# Mutating a nanobody against a Treponema BrnT toxin

The target is a BrnT family toxin from Treponema.

Target sequence: MGKTVIHGNFEWDSDKAETNKKKHGIAFEEILPMFYSPLFWEQLDTAHSTAEETRYWGIARINGFVVVVCNYMEKKRIRIISARISTKEEERRYEEWCKQFYR

Starting nanobody, numbered sequentially rather than by an antibody scheme: QVQLQESGGGLVQAGGSLRLSCAASGTTDSINRMGWYRQAPGKEREFVATIFKNGIIDYADSVKGRFTISRDNAKNTVYLQMNSLKPEDTAVYYCAVFTVNRYGEVYWGQGTQVTVSS

Every structure here is computed, and every verdict on binding comes from prediction rather than measurement.

## Step 1: Position 98

Changing F to D at position 98, in CDR3, is predicted to be damaging. The binder's F98 only grazes the target's S37 and F40, yet with aspartate the model cannot place the nanobody reliably. Such light contact hardly explains the loss, though a small, charged group may be a poor substitute for a ring that supports the loop.

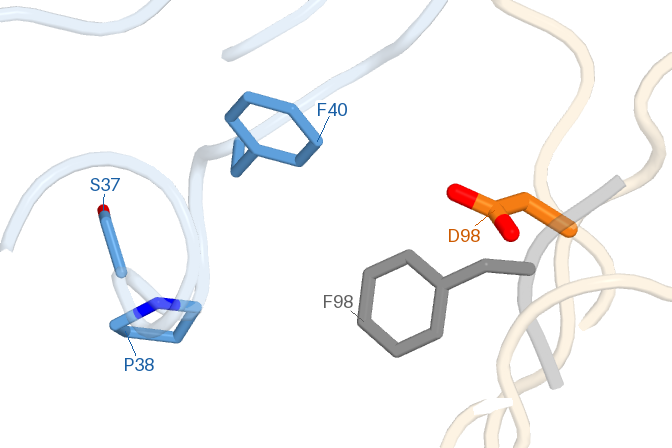
F to D at position 98 near the target's S37, P38 and F40, with the old side chain in gray, the new one in orange and target residues in blue. Each close-up shows one of several predicted models, with close polar atoms joined by dashes; only those that persist from model to model count as bonds in the text.

## Step 2: Position 100

With V to A at position 100, also in CDR3, the nanobody is more likely to bind, by the model. Both valine and alanine rest against Y56, on a strand of the target, so the contacts do not explain the gain. The smaller side chain may simply fit more easily. This design becomes the incumbent.

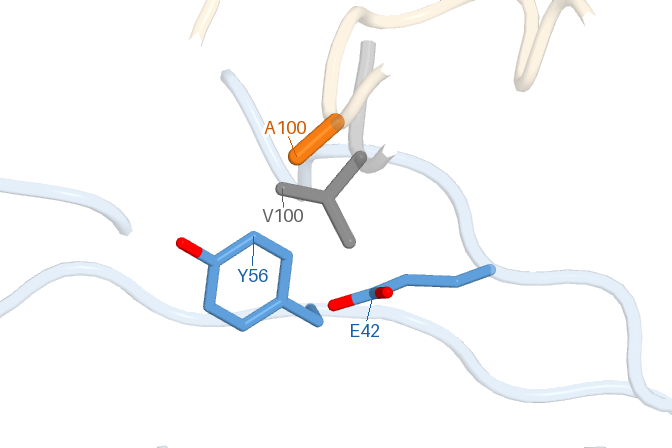
V to A at position 100, with the target's E42 and Y56.

## Step 3: Positions 32, 56 and 104

This step combines N to H at position 32 (CDR1), I to M at position 56 (CDR2) and G to W at position 104 (CDR3). The set is computed to be strongly unfavorable, and no reliable complex emerges.

In the incumbent, N32 hydrogen-bonds to the target's E42 and E74, I56 lies against the target's N9, and the G104 backbone hydrogen-bonds to the target's W41 and W97. Tryptophan could crowd that close backbone approach, but the blame cannot be assigned to one mutation.

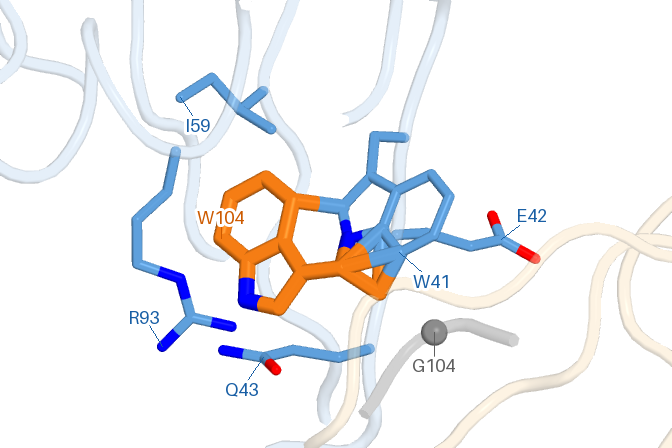
G to W at position 104, with the target's W41, E42, Q43, I59 and R93.

## Step 4: Position 103

Y to I at position 103, in CDR3, is predicted to be very damaging. The tyrosine makes only glancing contact with the target's W41 and Q43, so the contacts say little about why isoleucine leaves no dependable binding pose. Its branching close to the backbone might alter the loop's shape.

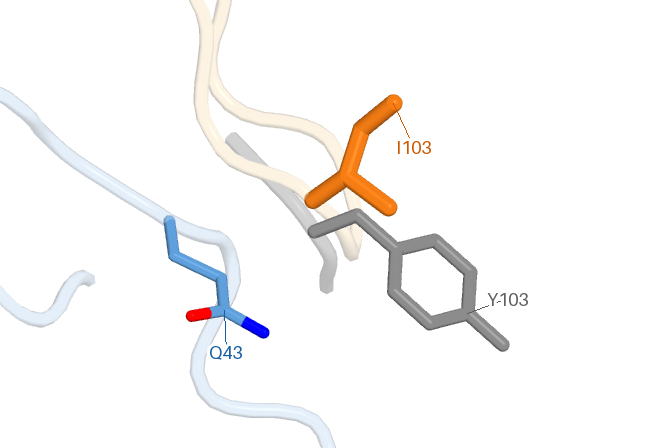
Y to I at position 103, beside the target's Q43.

## Step 5: Positions 56, 100 and 101

Together, I to Y at position 56, A to W at position 100 and N to L at position 101 make the nanobody much less likely to bind, by the model. Its placement on the target becomes uncertain.

Beforehand, the binder's I56 touches the target's N9, A100 sits against the target's Y56, and N101 pairs backbone to backbone with the target's L44. Tryptophan is a suspect, since shrinking position 100 helped earlier, but any of these mutations could contribute.

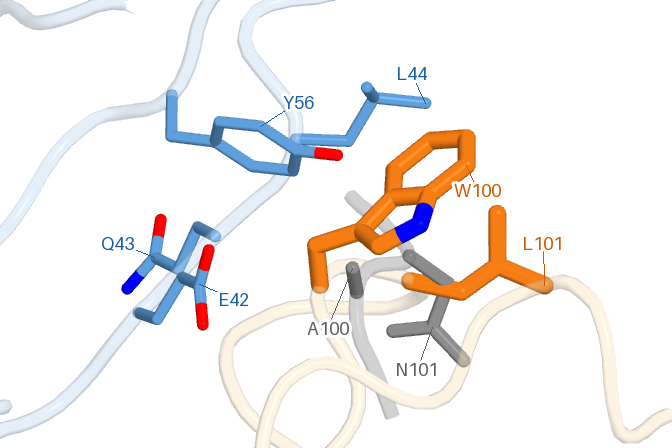
A to W at position 100 and N to L at position 101, laid onto the earlier design's pose near the target's E42, Q43, L44 and Y56.

## Step 6: Positions 52, 56 and 57

CDR2 receives F to R at position 52, I to L at position 56 and I to T at position 57. The combination is predicted to be advantageous and becomes the incumbent.

Where the binder's F52 only brushed the target's E74, R52 forms salt bridges with E42 and E74 and leans on I78. Arginine suits this patch, with a positive tip for the glutamates and a hydrocarbon stem for the isoleucine. The binder's L56 keeps the contact with the target's N9 and adds I78, while T57 grazes the target's Y36 from a position that had no steady contact. The salt bridges are an appealing explanation, but the credit belongs to the set.

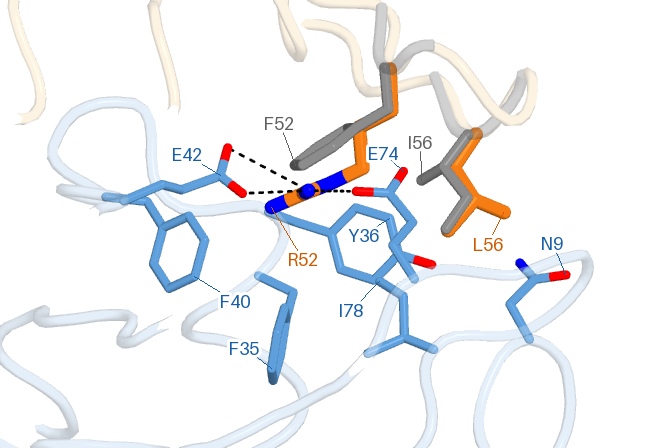
F to R at position 52 and I to L at position 56, with the target's N9, F35, Y36, F40, E42, E74 and I78.

## Step 7: Positions 101, 103 and 104

In CDR3, N to M at position 101, Y to F at position 103 and G to L at position 104 are jointly computed to be highly unfavorable.

The incumbent's backbone hydrogen-bonds to the target at each position: N101 to L44, Y103 to W41, and G104 to W41 and W97. The new side chains pack against those same partners, but the bonds disappear, as does one between the binder's W108 and the target's Q100. Hydrophobic contact seems a poor trade for backbone pairing along this strand.

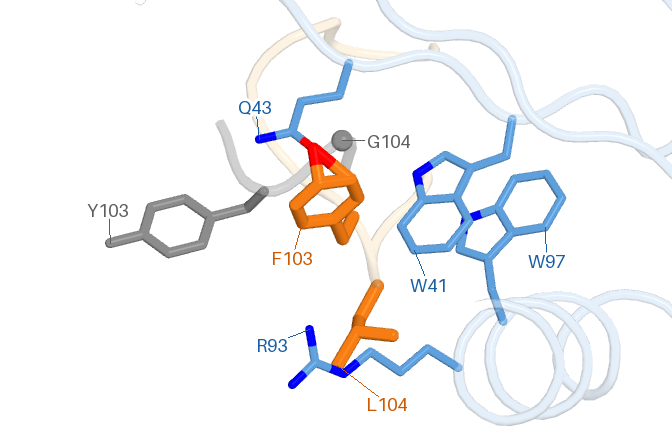
G to L at position 104 and Y to F at position 103, with the old binder laid onto the new pose near the target's W41, Q43, R93 and W97.

## Step 8: Position 33

The nanobody is far less likely to bind, by the model, after R to Y at position 33 in CDR1. The arginine lies against the target's F40, hydrogen-bonds to its backbone and forms a salt bridge with E42. Tyrosine cannot supply that positive charge, which may be why the variant has no convincing pose.

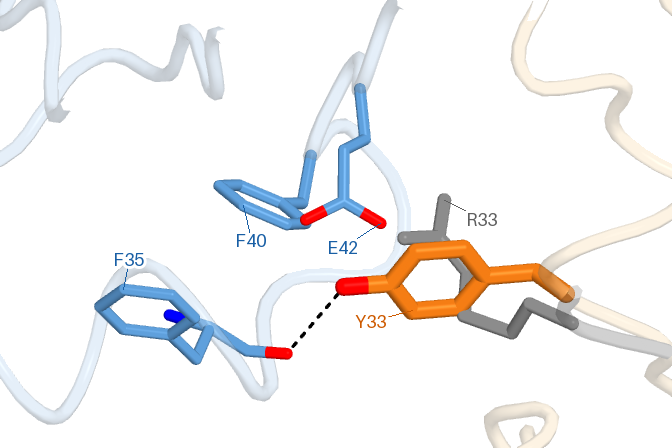
R to Y at position 33, with the target's F35, F40 and E42.

## Step 9: Position 104

On its own, G to H at position 104 is predicted to be severely damaging. Glycine brings the CDR3 backbone within hydrogen-bonding reach of the target's W41 and W97, whereas histidine yields no trustworthy complex. There may be no room for a ring here.

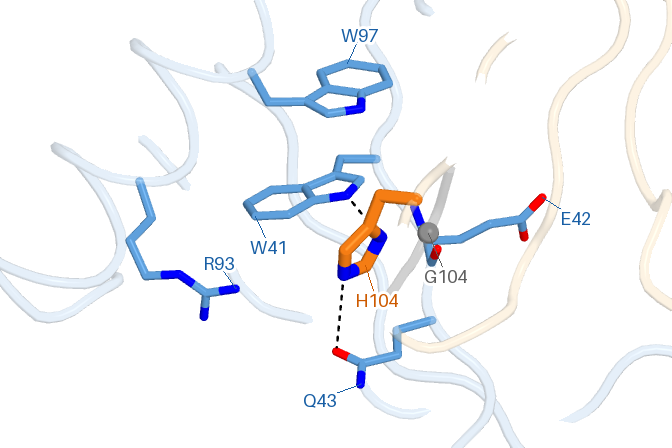
G to H at position 104, with the target's W41, E42, Q43, R93 and W97.

## Step 10: Position 104

G to N at position 104 is computed to be very unfavorable. Asparagine is smaller than histidine and often stands in for glycine in turns, yet the pose again becomes unreliable. The backbone bonds to the target's W41 and W97 probably depend on glycine's lack of a side chain, its flexibility, or both.

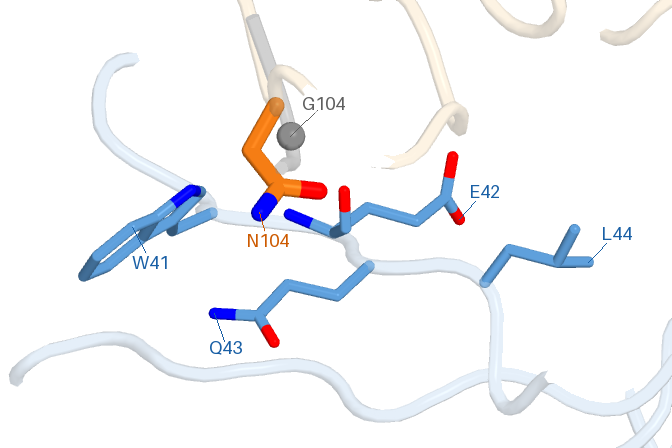
G to N at position 104, with the target's W41, E42, Q43 and L44.

## Step 11: Position 54

N to L at position 54, in CDR2, leaves the nanobody less likely to bind, by the model. Asparagine nestles against the target's E74 and hydrogen-bonds to it. Leucine, with no polar group in its side chain, only skims E74 and K75, and the binder's R52 also loses contact with the target's I78.

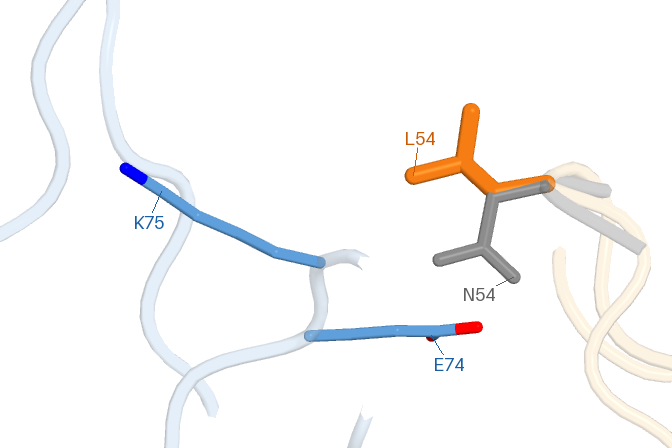
N to L at position 54, with the old binder laid onto the new pose beside the target's E74 and K75.

## Step 12: Position 54

The mutation R in place of N, that is, N to R at position 54, is predicted to be damaging. Arginine lies against the target's E74 and K75 but forms no salt bridge, and asparagine's hydrogen bond is gone. The binder's W108 also loses its bond to the target's Q100. Taken with the leucine result, this suggests that a short, well-placed polar group matters more here than size or charge.

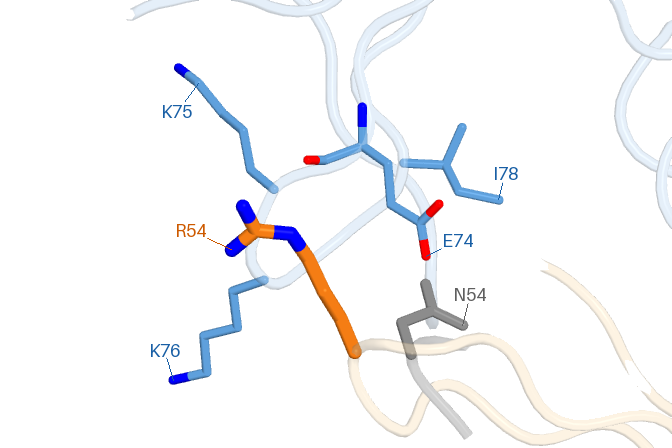
N to R at position 54, with the target's E74, K75, K76 and I78.

## Step 13: Position 102

R to Q at position 102, in CDR3, is predicted to be tolerated, with essentially no change. Both residues only lightly touch the target's Q43, L44 and T46, so the charge seems dispensable. The bond from the binder's W108 to the target's Q100 disappears at no evident cost. Without a gain, the incumbent keeps R102.

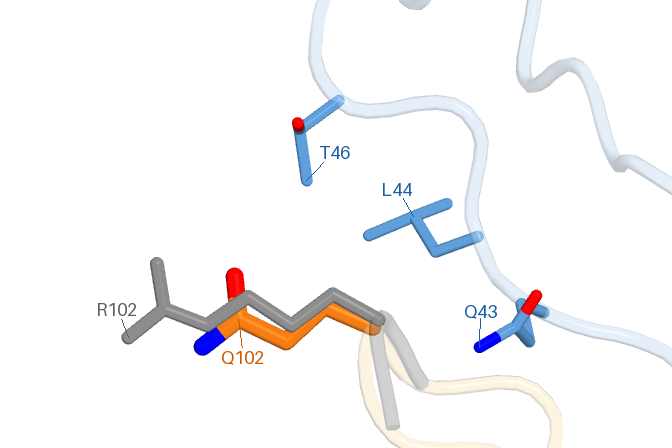
R to Q at position 102, with the target's Q43, L44 and T46.

## Step 14: Position 58

D to N at position 58, in CDR2, is computed to be strongly favorable, giving a new incumbent. Aspartate already packs against Y36, on a helix of the target. Asparagine keeps that contact and adds a hydrogen bond to the Y36 backbone, while the binder's N54 gains one to the backbone of the target's K76.

The two side chains are nearly the same shape, but only the amide can readily donate a hydrogen bond. That ability, perhaps along with removing a negative charge from the interface, is the likely source of the gain.

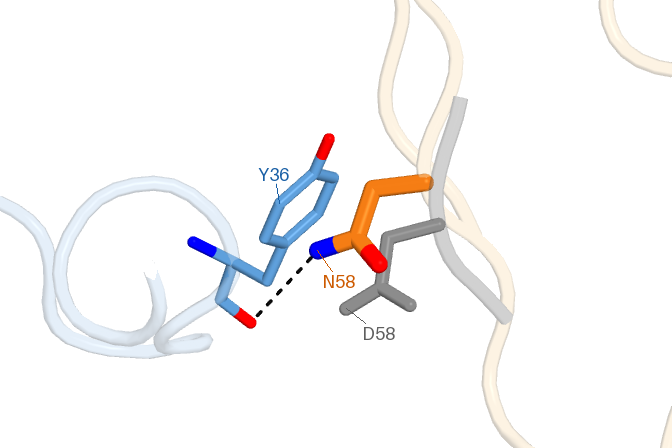
D to N at position 58, beside the target's Y36.

## Step 15: Positions 54, 99 and 102

Combining N to V at position 54, T to I at position 99 and R to Y at position 102 is predicted to be damaging.

The binder's N54 hydrogen-bonds to the target's E74 and to the backbone of K75 and K76, whereas valine merely rests on E74. The binder's N32 also loses its bond to E74, though W108 gains packing on the target's Q100. In CDR3, position 99 still grazes the target's E42 and position 102 keeps its backbone bond to Q43. Valine is thus the leading suspect, although it is not tested alone.

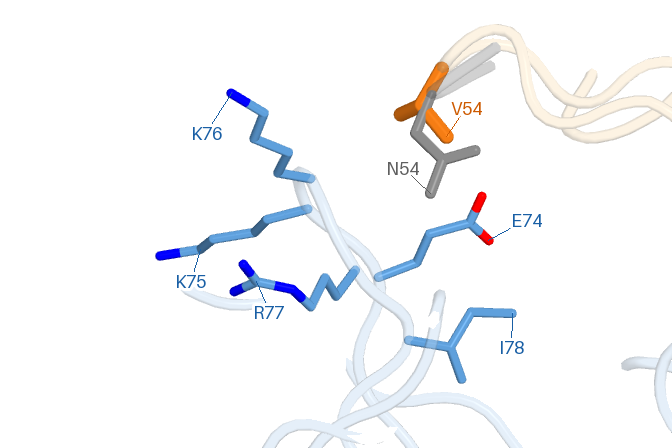
N to V at position 54, with the target's E74, K75, K76, R77 and I78.

## Step 16: Position 98

F to A at position 98 makes binding much less likely, by the model. In this incumbent the ring packs against W97 and F101 on a target helix, and alanine makes no lasting contact. The binder's V106 picks up F101, but its N32 loses its hold on the target's E42 and E74. As with aspartate, removing the ring may unsettle more than its immediate surroundings.

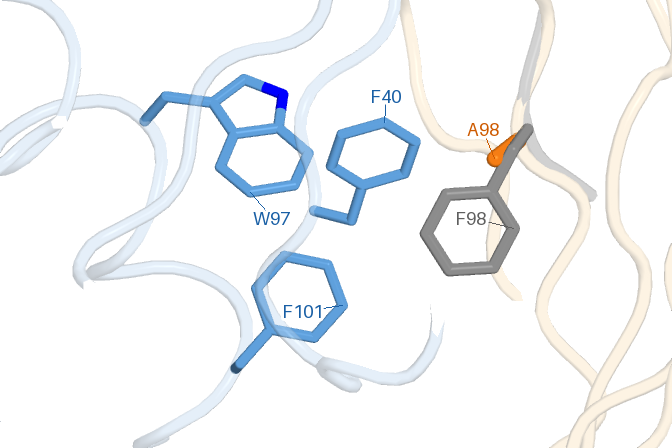
F to A at position 98, with the target's F40, W97 and F101.

## Step 17: Position 101

N to I at position 101 is computed to be unfavorable. The backbone pairing with the target's L44 gives way to a faint touch. The binder also loses R102's backbone bond to the target's Q43, A100's packing on E42, and framework Q39's bond to the target's R103. Although N101 binds through its backbone, its side chain may help shape the loop in a way hydrophobic replacements do not.

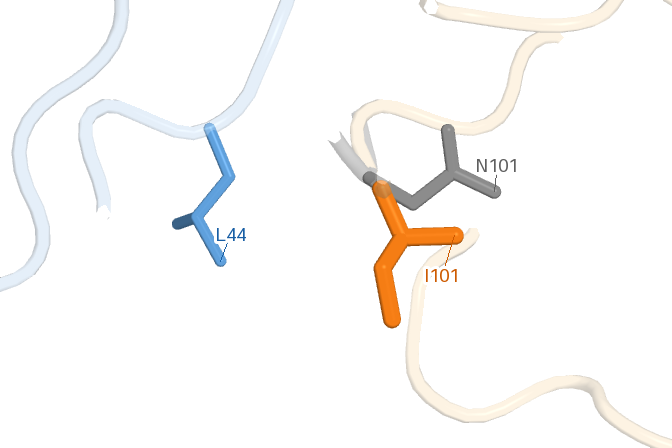
N to I at position 101, beside the target's L44.

## What the predictions favor

The best design comes from step 14. It carries the binder's new R52, L56, T57, N58 and A100, has a confidently modelled interface, and is much more likely to bind than the starting nanobody, by the model.

Final sequence: QVQLQESGGGLVQAGGSLRLSCAASGTTDSINRMGWYRQAPGKEREFVATIRKNGLTNYADSVKGRFTISRDNAKNTVYLQMNSLKPEDTAVYYCAVFTANRYGEVYWGQGTQVTVSS

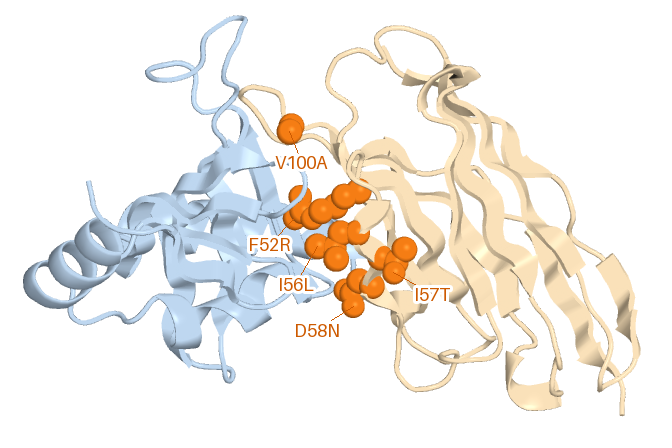
The final complex, with the target in pale blue, the binder in pale orange and side chains that differ from the start as orange spheres.

The predictions favor a CDR3 whose backbone, at positions 101 to 104, hydrogen-bonds along the target's strand from W41 to L44. That means keeping the binder's N101, Y103 and especially G104, with a small residue at 100. Position 102 accepts glutamine as well as arginine.

The target's acidic E42 and E74 are best met by positive charge and hydrogen-bond donors: the binder's R33, N32 and R52, though only R33 was tested alone. Short amides suit binder positions 54 and 58, where they reach the target's backbone at K75 and K76, and at Y36, respectively. Hydrophobic groups belong where the binder's F98, V106 and W108 cover the target's W97 and F101, and where L56 meets the target's I78.

The changes to avoid are adding a side chain at binder position 104, removing the ring at 98 or the charge at 33, restoring aspartate at 58, and trading the hydrogen bonds at 54 or 101 for hydrophobic bulk.